# Fitting a nanobody to a PilZ domain protein

This site poses a problem of mixed chemistry: acidic side chains and exposed backbone lie beside hydrophobic strands. A binder must cover the greasy surface without leaving polar groups buried and unpaired. The target is a PilZ domain-containing protein from Shewanellaceae, and the binder is a nanobody. All structures and outcomes here come from computation, not experiment.

Target sequence: MPTTEKRRSTRIELDYLKVQLEWTDDNGLPRHQIVSCMDISQIGIRFECPFPFSLGSYVCITFNPGTDIAISVTGQVCRCATQALDTFHVALQINLEDAPQDFGEMN

Starting nanobody: QVQLQESGGGLVQAGGSLRLSCAASGSISSLAQITWYRQAPGKQREWVATMISGFIKKYASSVEGRFTLSRDNAKNTVYLQMNSLKPEDTAVYYCNLVQRGQEYWGQGTQVTVSS

Here is the predicted structure of the unmutated complex.
Amino acid sequence: MPTTEKRRSTRIELDYLKVQLEWTDDNGLPRHQIVSCMDISQIGIRFECPFPFSLGSYVCITFNPGTDIAISVTGQVCRCATQALDTFHVALQINLEDAPQDFGEMN
Amino acid sequence: QVQLQESGGGLVQAGGSLRLSCAASGSISSLAQITWYRQAPGKQREWVATMISGFIKKYASSVEGRFTLSRDNAKNTVYLQMNSLKPEDTAVYYCNLVQRGQEYWGQGTQVTVSS
Repeated sequence: MPTTEKRRSTRIELDYLKVQLEWTDDNGLPRHQIVSCMDISQIGIRFECPFPFSLGSYVCITFNPGTDIAISVTGQVCRCATQALDTFHVALQINLEDAPQDFGEMN
Repeated sequence: QVQLQESGGGLVQAGGSLRLSCAASGSISSLAQITWYRQAPGKQREWVATMISGFIKKYASSVEGRFTLSRDNAKNTVYLQMNSLKPEDTAVYYCNLVQRGQEYWGQGTQVTVSS
């Protein structure tokens, strides 16, 4: 079946947003990783990454990392679902509507 | 491919309001990032505001409290409501859309604020 590239895919990969995750791992070390954000709602953000997170972990997500238009939000992991070997869908709980009106500046 | 068309620019007195529109020729993703930039003659392009997914919004300090981003998914259109306009807001305003790994720019619309 020589059509793997056609069937896998292109639509799922094209409907995503690259974001940078930042967190402190279980050893107390700072970590960062670029991942694909798959969903944003008023109460949460969901992304795909190659490793799991523990429920309750705090994770910072930065949109447009390293630019003057970067935006960061922090949430807590409320779900981590295994999709395949080394593929996880992770949901962060946040309340984007209750955020202060301080999104007008880079922080 | 998506094409963007800005509209709603024009000449307005200081203190006035304008609403800029950025209409897309196709659907705007629920994960779309929409950014407005502006460029006055002889100056570098300046970031004005960014909206991600309709839920995450950030504004440059020079416009915060006066400008508001919104989107209408049924019309595939994004809006920049500009209130309390000042002469220093005079510029060509550009809409930028990033979605599905692609970046799109509109042609720009002129905003001129007279004192």

Numbering is sequential along each chain, not by an antibody scheme. Substitutions are always in the binder, and each trial is compared with the parent sequence, the best design so far.

## F55I/I56D

In CDR2, F55 rests on target I40, S41 and Q42, and I56 on target I40, F63, I71 and L96. Can F55I/I56D be expected to out-bind the parent sequence?

No, it falls far short. No reliable binding pose emerges. Forcing aspartate into hydrophobic surroundings is a likely cost, though the loss of the aromatic ring may contribute.

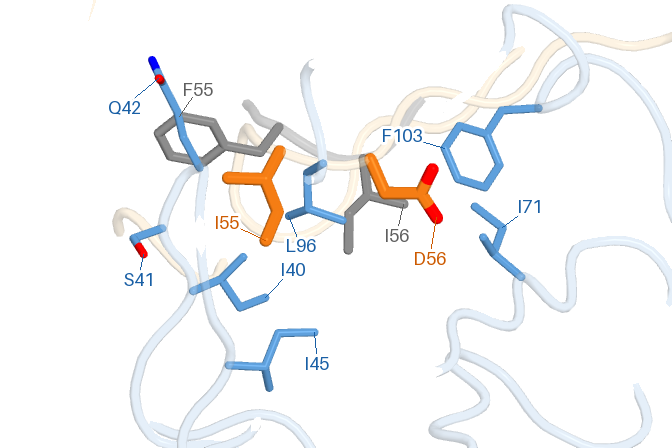
F55I/I56D laid onto the earlier pose near target I40, Q42 and I71, with old side chains gray, new ones orange and target residues blue. Dashes in these pictures mark polar contacts in a single prediction; the text goes by what most predictions agree on, which may be fewer bonds.

## S29T/S30H

In CDR1, S29 hydrogen-bonds to target D15, while S30 has no lasting contact. Would we regret ordering S29T/S30H?

No, predicted binding improves, and both substitutions carry forward. The pose shifts: T29 keeps its bond and also packs against D15, while H30 bonds to target D39 and the I40 backbone. The backbones of binder H30 and L31 now bond to D15 too. This network probably outweighs the lost contact between binder R100 and D15.

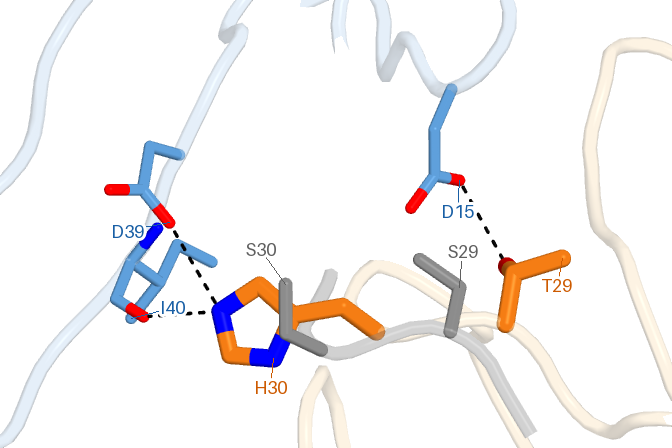
S29T/S30H with target D15, D39 and I40.

## G54E/F55W

In CDR2, G54 grazes target E105, and F55 lies against target I40, S41, Q42 and M106. What does G54E/F55W do to predicted affinity?

It leaves it about the same, and the parent sequence stays. E54 finds no steady partner, while W55 trades M106 for target L96. The larger ring seems to offer no net advantage in this pairing.

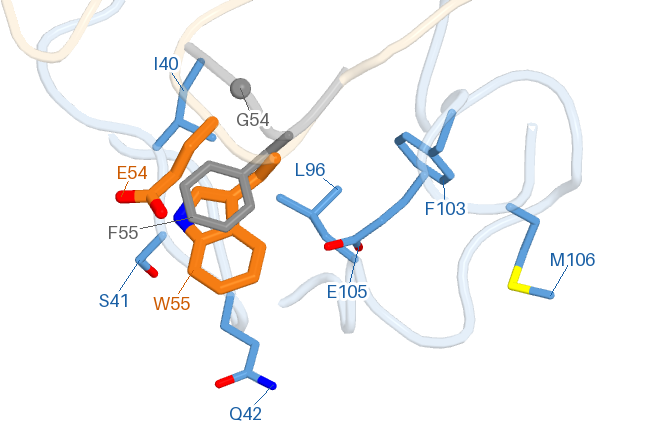
G54E/F55W with target I40, S41, Q42, L96 and E105.

## I56Y

Binder I56 touches target I40, F63, I71 and F103. Can I56Y beat the parent sequence in predicted binding?

Yes, it can, and it is kept. Tyrosine retains the first three contacts and exchanges F103 for target I45, V73 and P100. Its longer, flat side chain probably fills this hydrophobic patch more completely.

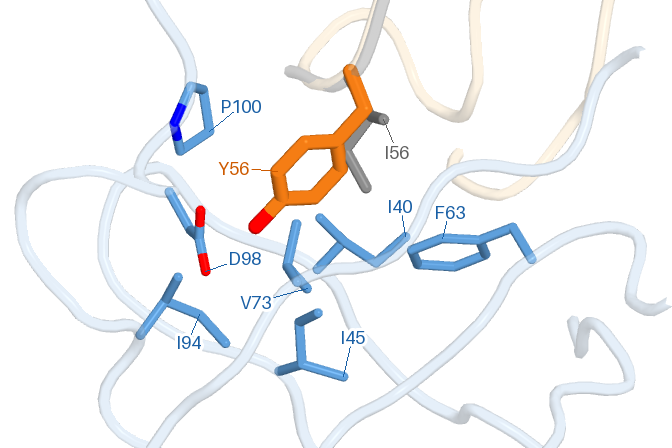
I56Y with target I40, I45, F63, V73 and P100.

## I52L

I52, in CDR2, leans on target F63. Is I52L an order we would regret?

Probably; predicted binding gets worse. Leucine still meets F63, but binder Y56 loses target I45 and F63, despite small gains elsewhere. Moving the side chain's branch point may disturb the seating of the nearby tyrosine.

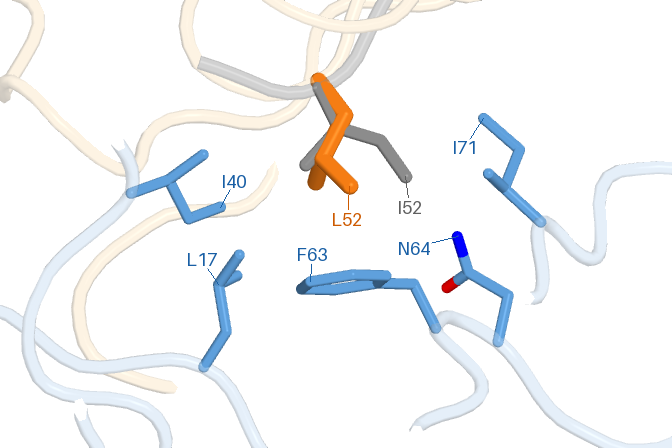
I52L with target I40, F63 and I71.

## L31H/Y56M

L31, in CDR1, packs against target D15, Y16 and C37 through I40, and its backbone bonds to D15. Y56 covers the patch around target F63. How does L31H/Y56M affect predicted affinity?

It reduces it sharply. H31 gains target L17 but loses Y16, C37 and D39, while M56 keeps only I40, F63 and V73. Binder H30 also loses its backbone bond to D15. Both regions suffer, so neither substitution can be singled out.

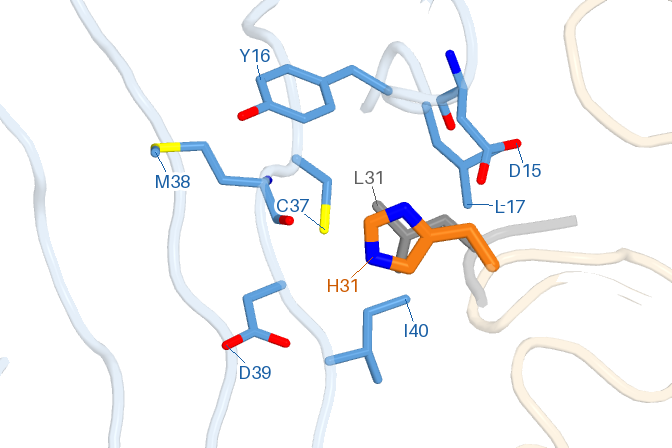
L31H with target D15, Y16, L17 and C37 through I40.

## L31G

Binder L31 bridges the target's D15 loop and M38 strand. Can L31G out-bind the parent sequence in the model?

No, it falls far short, with no dependable pose. Glycine removes the bridging side chain and loosens the backbone, which suggests that leucine anchors CDR1.

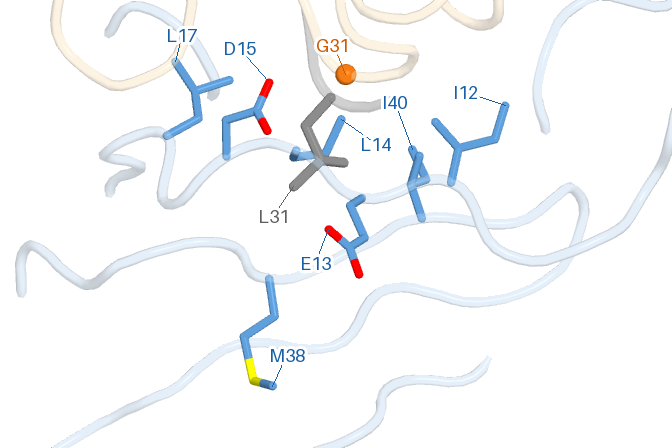
L31G with target D15, L17, M38 and I40.

## L31F

The same leucine contacts target D15, Y16 and C37 through I40. Would ordering L31F be a cause for regret?

Probably; predicted binding weakens. Phenylalanine keeps every contact and adds target L17, so the contacts do not explain the loss. A rigid ring may simply fit less comfortably.

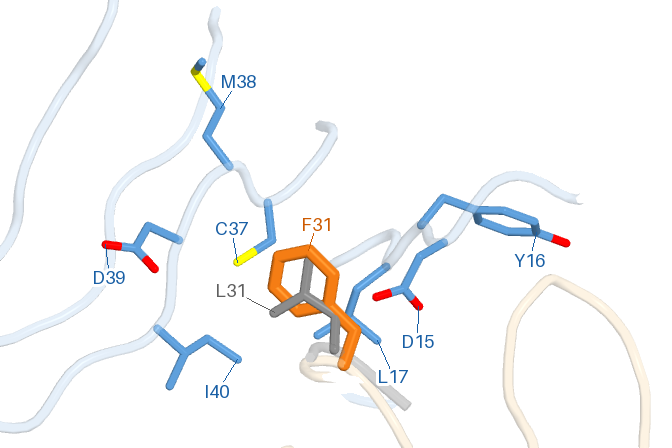
L31F with target D15, Y16, L17 and C37 through I40.

## T29S/T35V

Binder T29 both bonds to and packs against target D15, while T35 just brushes target I69. What happens to predicted affinity with T29S/T35V?

It drops. S29 keeps the hydrogen bond but not the packing, and binder H30 and L31 lose their backbone bonds to D15. V35 remains peripheral. Threonine's methyl group may steady CDR1, although the two substitutions are not separated.

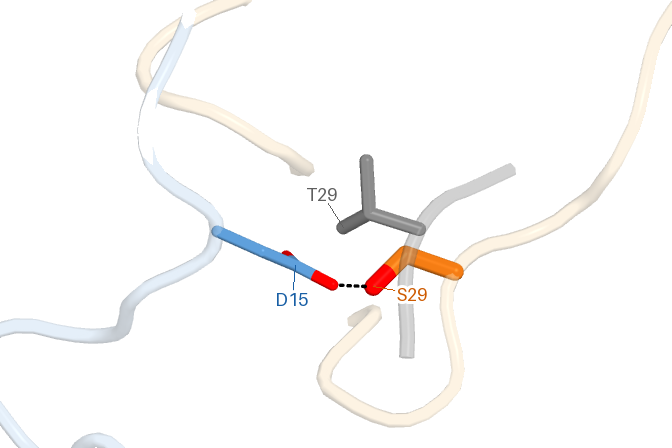
T29S with target D15.

## T50I/G101Q

T50, in CDR2, only skims target I69, and G101, in CDR3, only skims target Y16. Is T50I/G101Q predicted to out-bind the parent sequence?

Yes, and both substitutions carry forward. I50 packs against I69, while binder Q101 lies against Y16 and bonds to its backbone. Binder L31 also reaches target L17. Each new side chain suits its partner, so either or both may account for the gain.

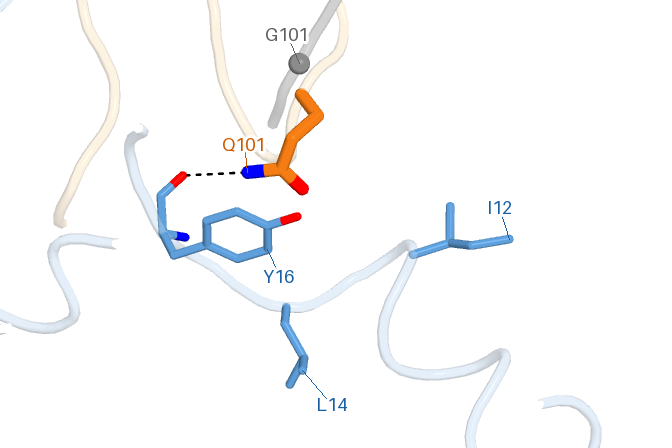
G101Q with target I12, L14 and Y16.

## L31E/Y59D

Binder L31 sits against target D15, D39 and their neighbors, and Y59, in CDR2, against target D102. Would we be sorry to order L31E/Y59D?

Probably; predicted binding gets much worse. E31 brings negative charge close to D39 and loses leucine's other contacts, binder T29 and H30 lose their bonds to D15, and D59 has no stable contact. Repulsion and lost packing are plausible causes.

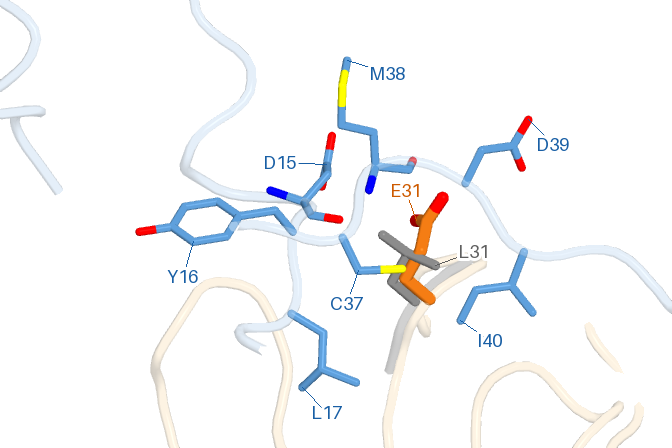
L31E with target D15, M38, D39 and I40.

## F55Y/K58L

Binder F55 covers target I40 through Q42. K58, also in CDR2, bonds to the backbone of target D68 and A70 and packs against I71. What does F55Y/K58L do to modelled affinity?

It lowers it greatly. Y55 keeps the same partners, but L58 retains only I71, and binder Y56 loses target I71 and V73. A new salt bridge from binder K57 to target E105 does not compensate. The missing lysine bonds are the likelier cause.

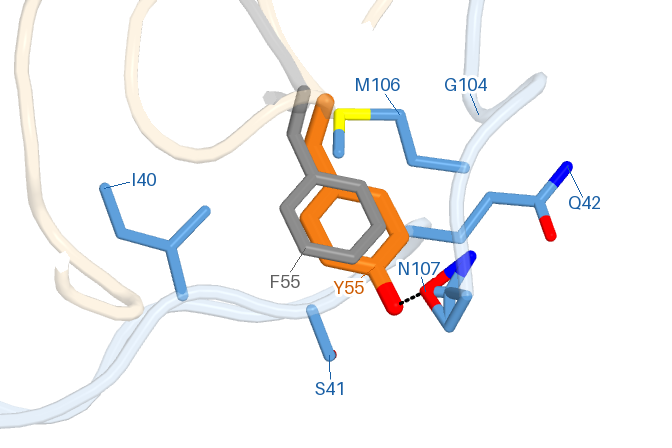
F55Y with target I40, S41 and Q42.

## G54Y/Y59N

Binder G54 has no persistent contact, and Y59 touches target D102. Can G54Y/Y59N be expected to outdo the parent sequence?

No, it ties, and is not kept. Y54 only grazes target F103, and N59 gives up D102. Both positions appear peripheral.

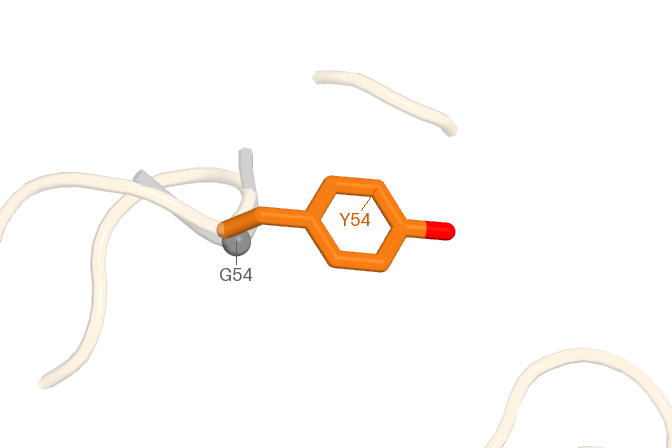
G54Y, with no target residue close enough to be drawn.

## Y56L

Binder Y56 spans target I40, I45, F63, I71 and V73. Is Y56L something we would regret ordering?

Probably; predicted binding declines. Leucine misses I45 and the pose shifts. Some new packing appears elsewhere, but binder H30 loses its bonds to target D15 and D39. Tyrosine's reach may help hold both loops in place.

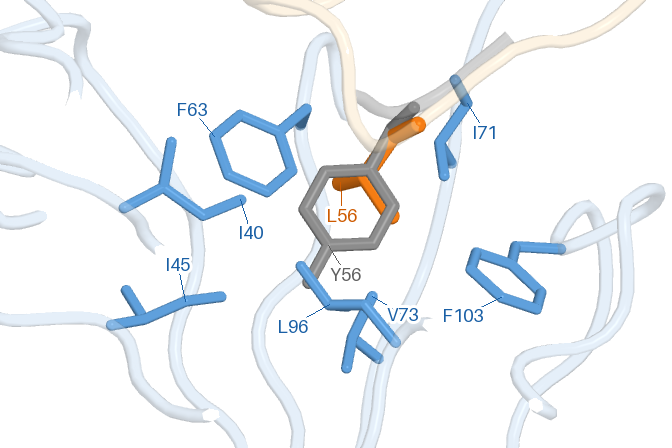
Y56L with target I40, I45, F63, I71 and V73.

## L31W/Y59N

Binder L31 contacts target D15 through L17 and M38 through I40, while Y59 meets target D102. Where does L31W/Y59N take predicted affinity?

Steeply down. W31 loses Y16, L17 and the backbone bond to D15, binder H30 loses its bonds to D15 and D39, and N59 is without a steady partner. Since Y59N appears in an earlier tie, tryptophan's bulk is the stronger suspect.

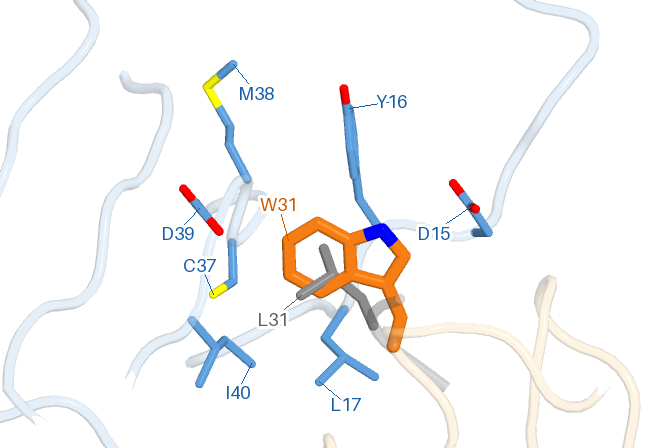
L31W with target D15, Y16, L17 and C37 through I40.

## Q33S/K58Y

Q33, in CDR1, hydrogen-bonds to target N64, and binder K58 to the backbone of target D68 and A70. Can Q33S/K58Y out-bind the parent sequence in the prediction?

No, it falls short. S33 scarcely reaches N64, and Y58 packs against target I71 without lysine's bonds. As with L58, binder Y56 loses target I71 and V73, hinting that lysine helps position CDR2. The shortened side chain at 33 may also matter.

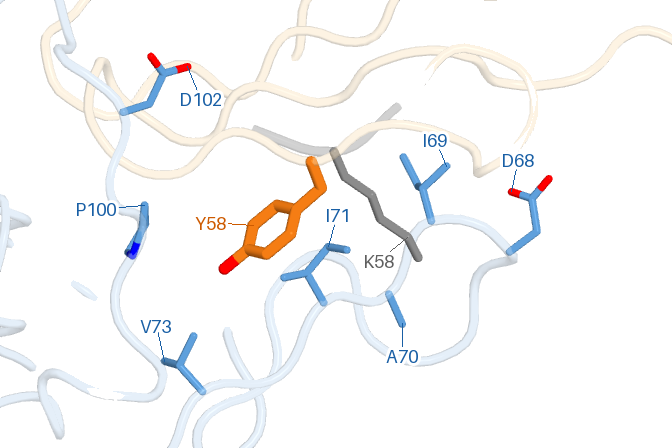
K58Y with target D68, A70, I71 and V73.

## I52V/K57Y

Binder I52 packs against target F63 and I71, while K57 brushes target I71 and D102. Would we regret an order for I52V/K57Y?

Not really; predicted binding is essentially unchanged, so the parent sequence stays. V52 keeps F63 but loses I71, and Y57 makes only glancing contacts. Valine shares isoleucine's beta-branching, which may explain why it seems better tolerated than leucine.

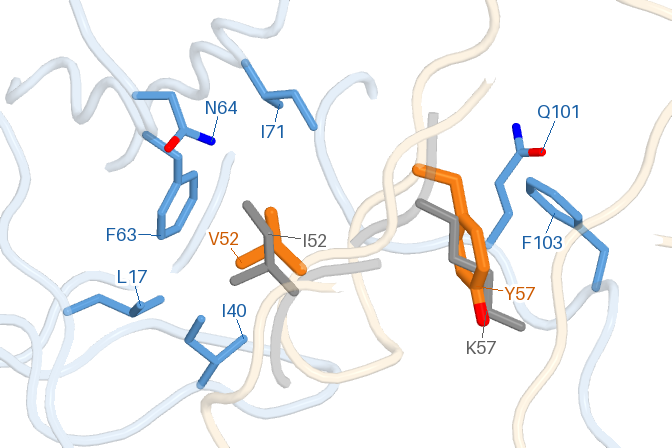
I52V/K57Y with target F63, I71 and F103.

## A32Y/K57Y

A32, in CDR1, lightly touches target D15, and binder K57 sits at the edge of target I71 and D102. What is the predicted effect of A32Y/K57Y on affinity?

It falls a long way. Y32 packs against target L14 and D15, but the pose shifts and binder H30 and L31 lose their backbone bonds to D15. Y57 remains marginal, as in the preceding tie, so crowding by Y32 is the more likely cause.

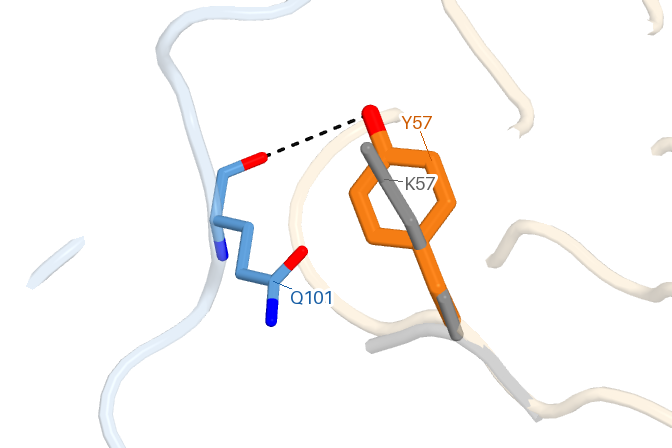
K57Y near target Q101, with the old binder laid onto the new pose.

## What this target wants from a binder

The best design carries S29T/S30H/T50I/I56Y/G101Q. It is predicted to bind far better than the starting nanobody, through a confidently modelled interface.

Final sequence: QVQLQESGGGLVQAGGSLRLSCAASGSITHLAQITWYRQAPGKQREWVAIMISGFYKKYASSVEGRFTLSRDNAKNTVYLQMNSLKPEDTAVYYCNLVQRQQEYWGQGTQVTVSS

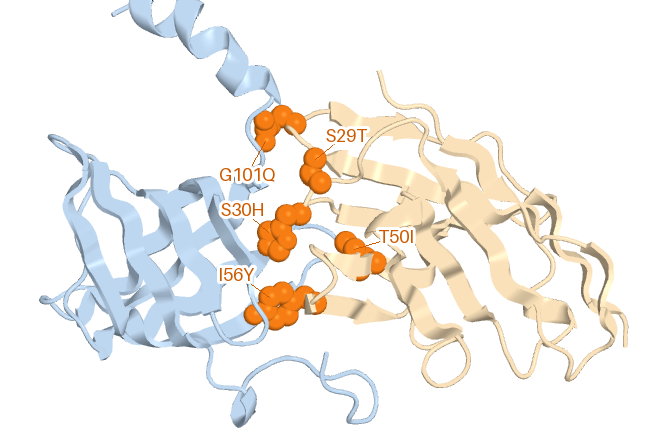
The final complex, with the target pale blue, the binder pale orange and side chains that differ from the start as orange spheres.

In CDR1, the predictions favor T29 and H30 hydrogen-bonding around target D15 and D39, with L31 packed between the target's loop and strand. Every variant that replaces this leucine fares worse.

In CDR2, they favor tyrosine at 56 across target I40, I45, F63, I71 and V73, a beta-branched hydrophobic residue at 52, and lysine at 58 to bond to the target backbone. Binder I50 against target I69 and binder Q101 against target Y16 help as a pair, while binder positions 54, 57 and 59 look more permissive.

The predictions argue against acidic side chains at binder 31 or 56, bulky rings at 31 or 32, and new packing that comes at the expense of the backbone bonds to target D15.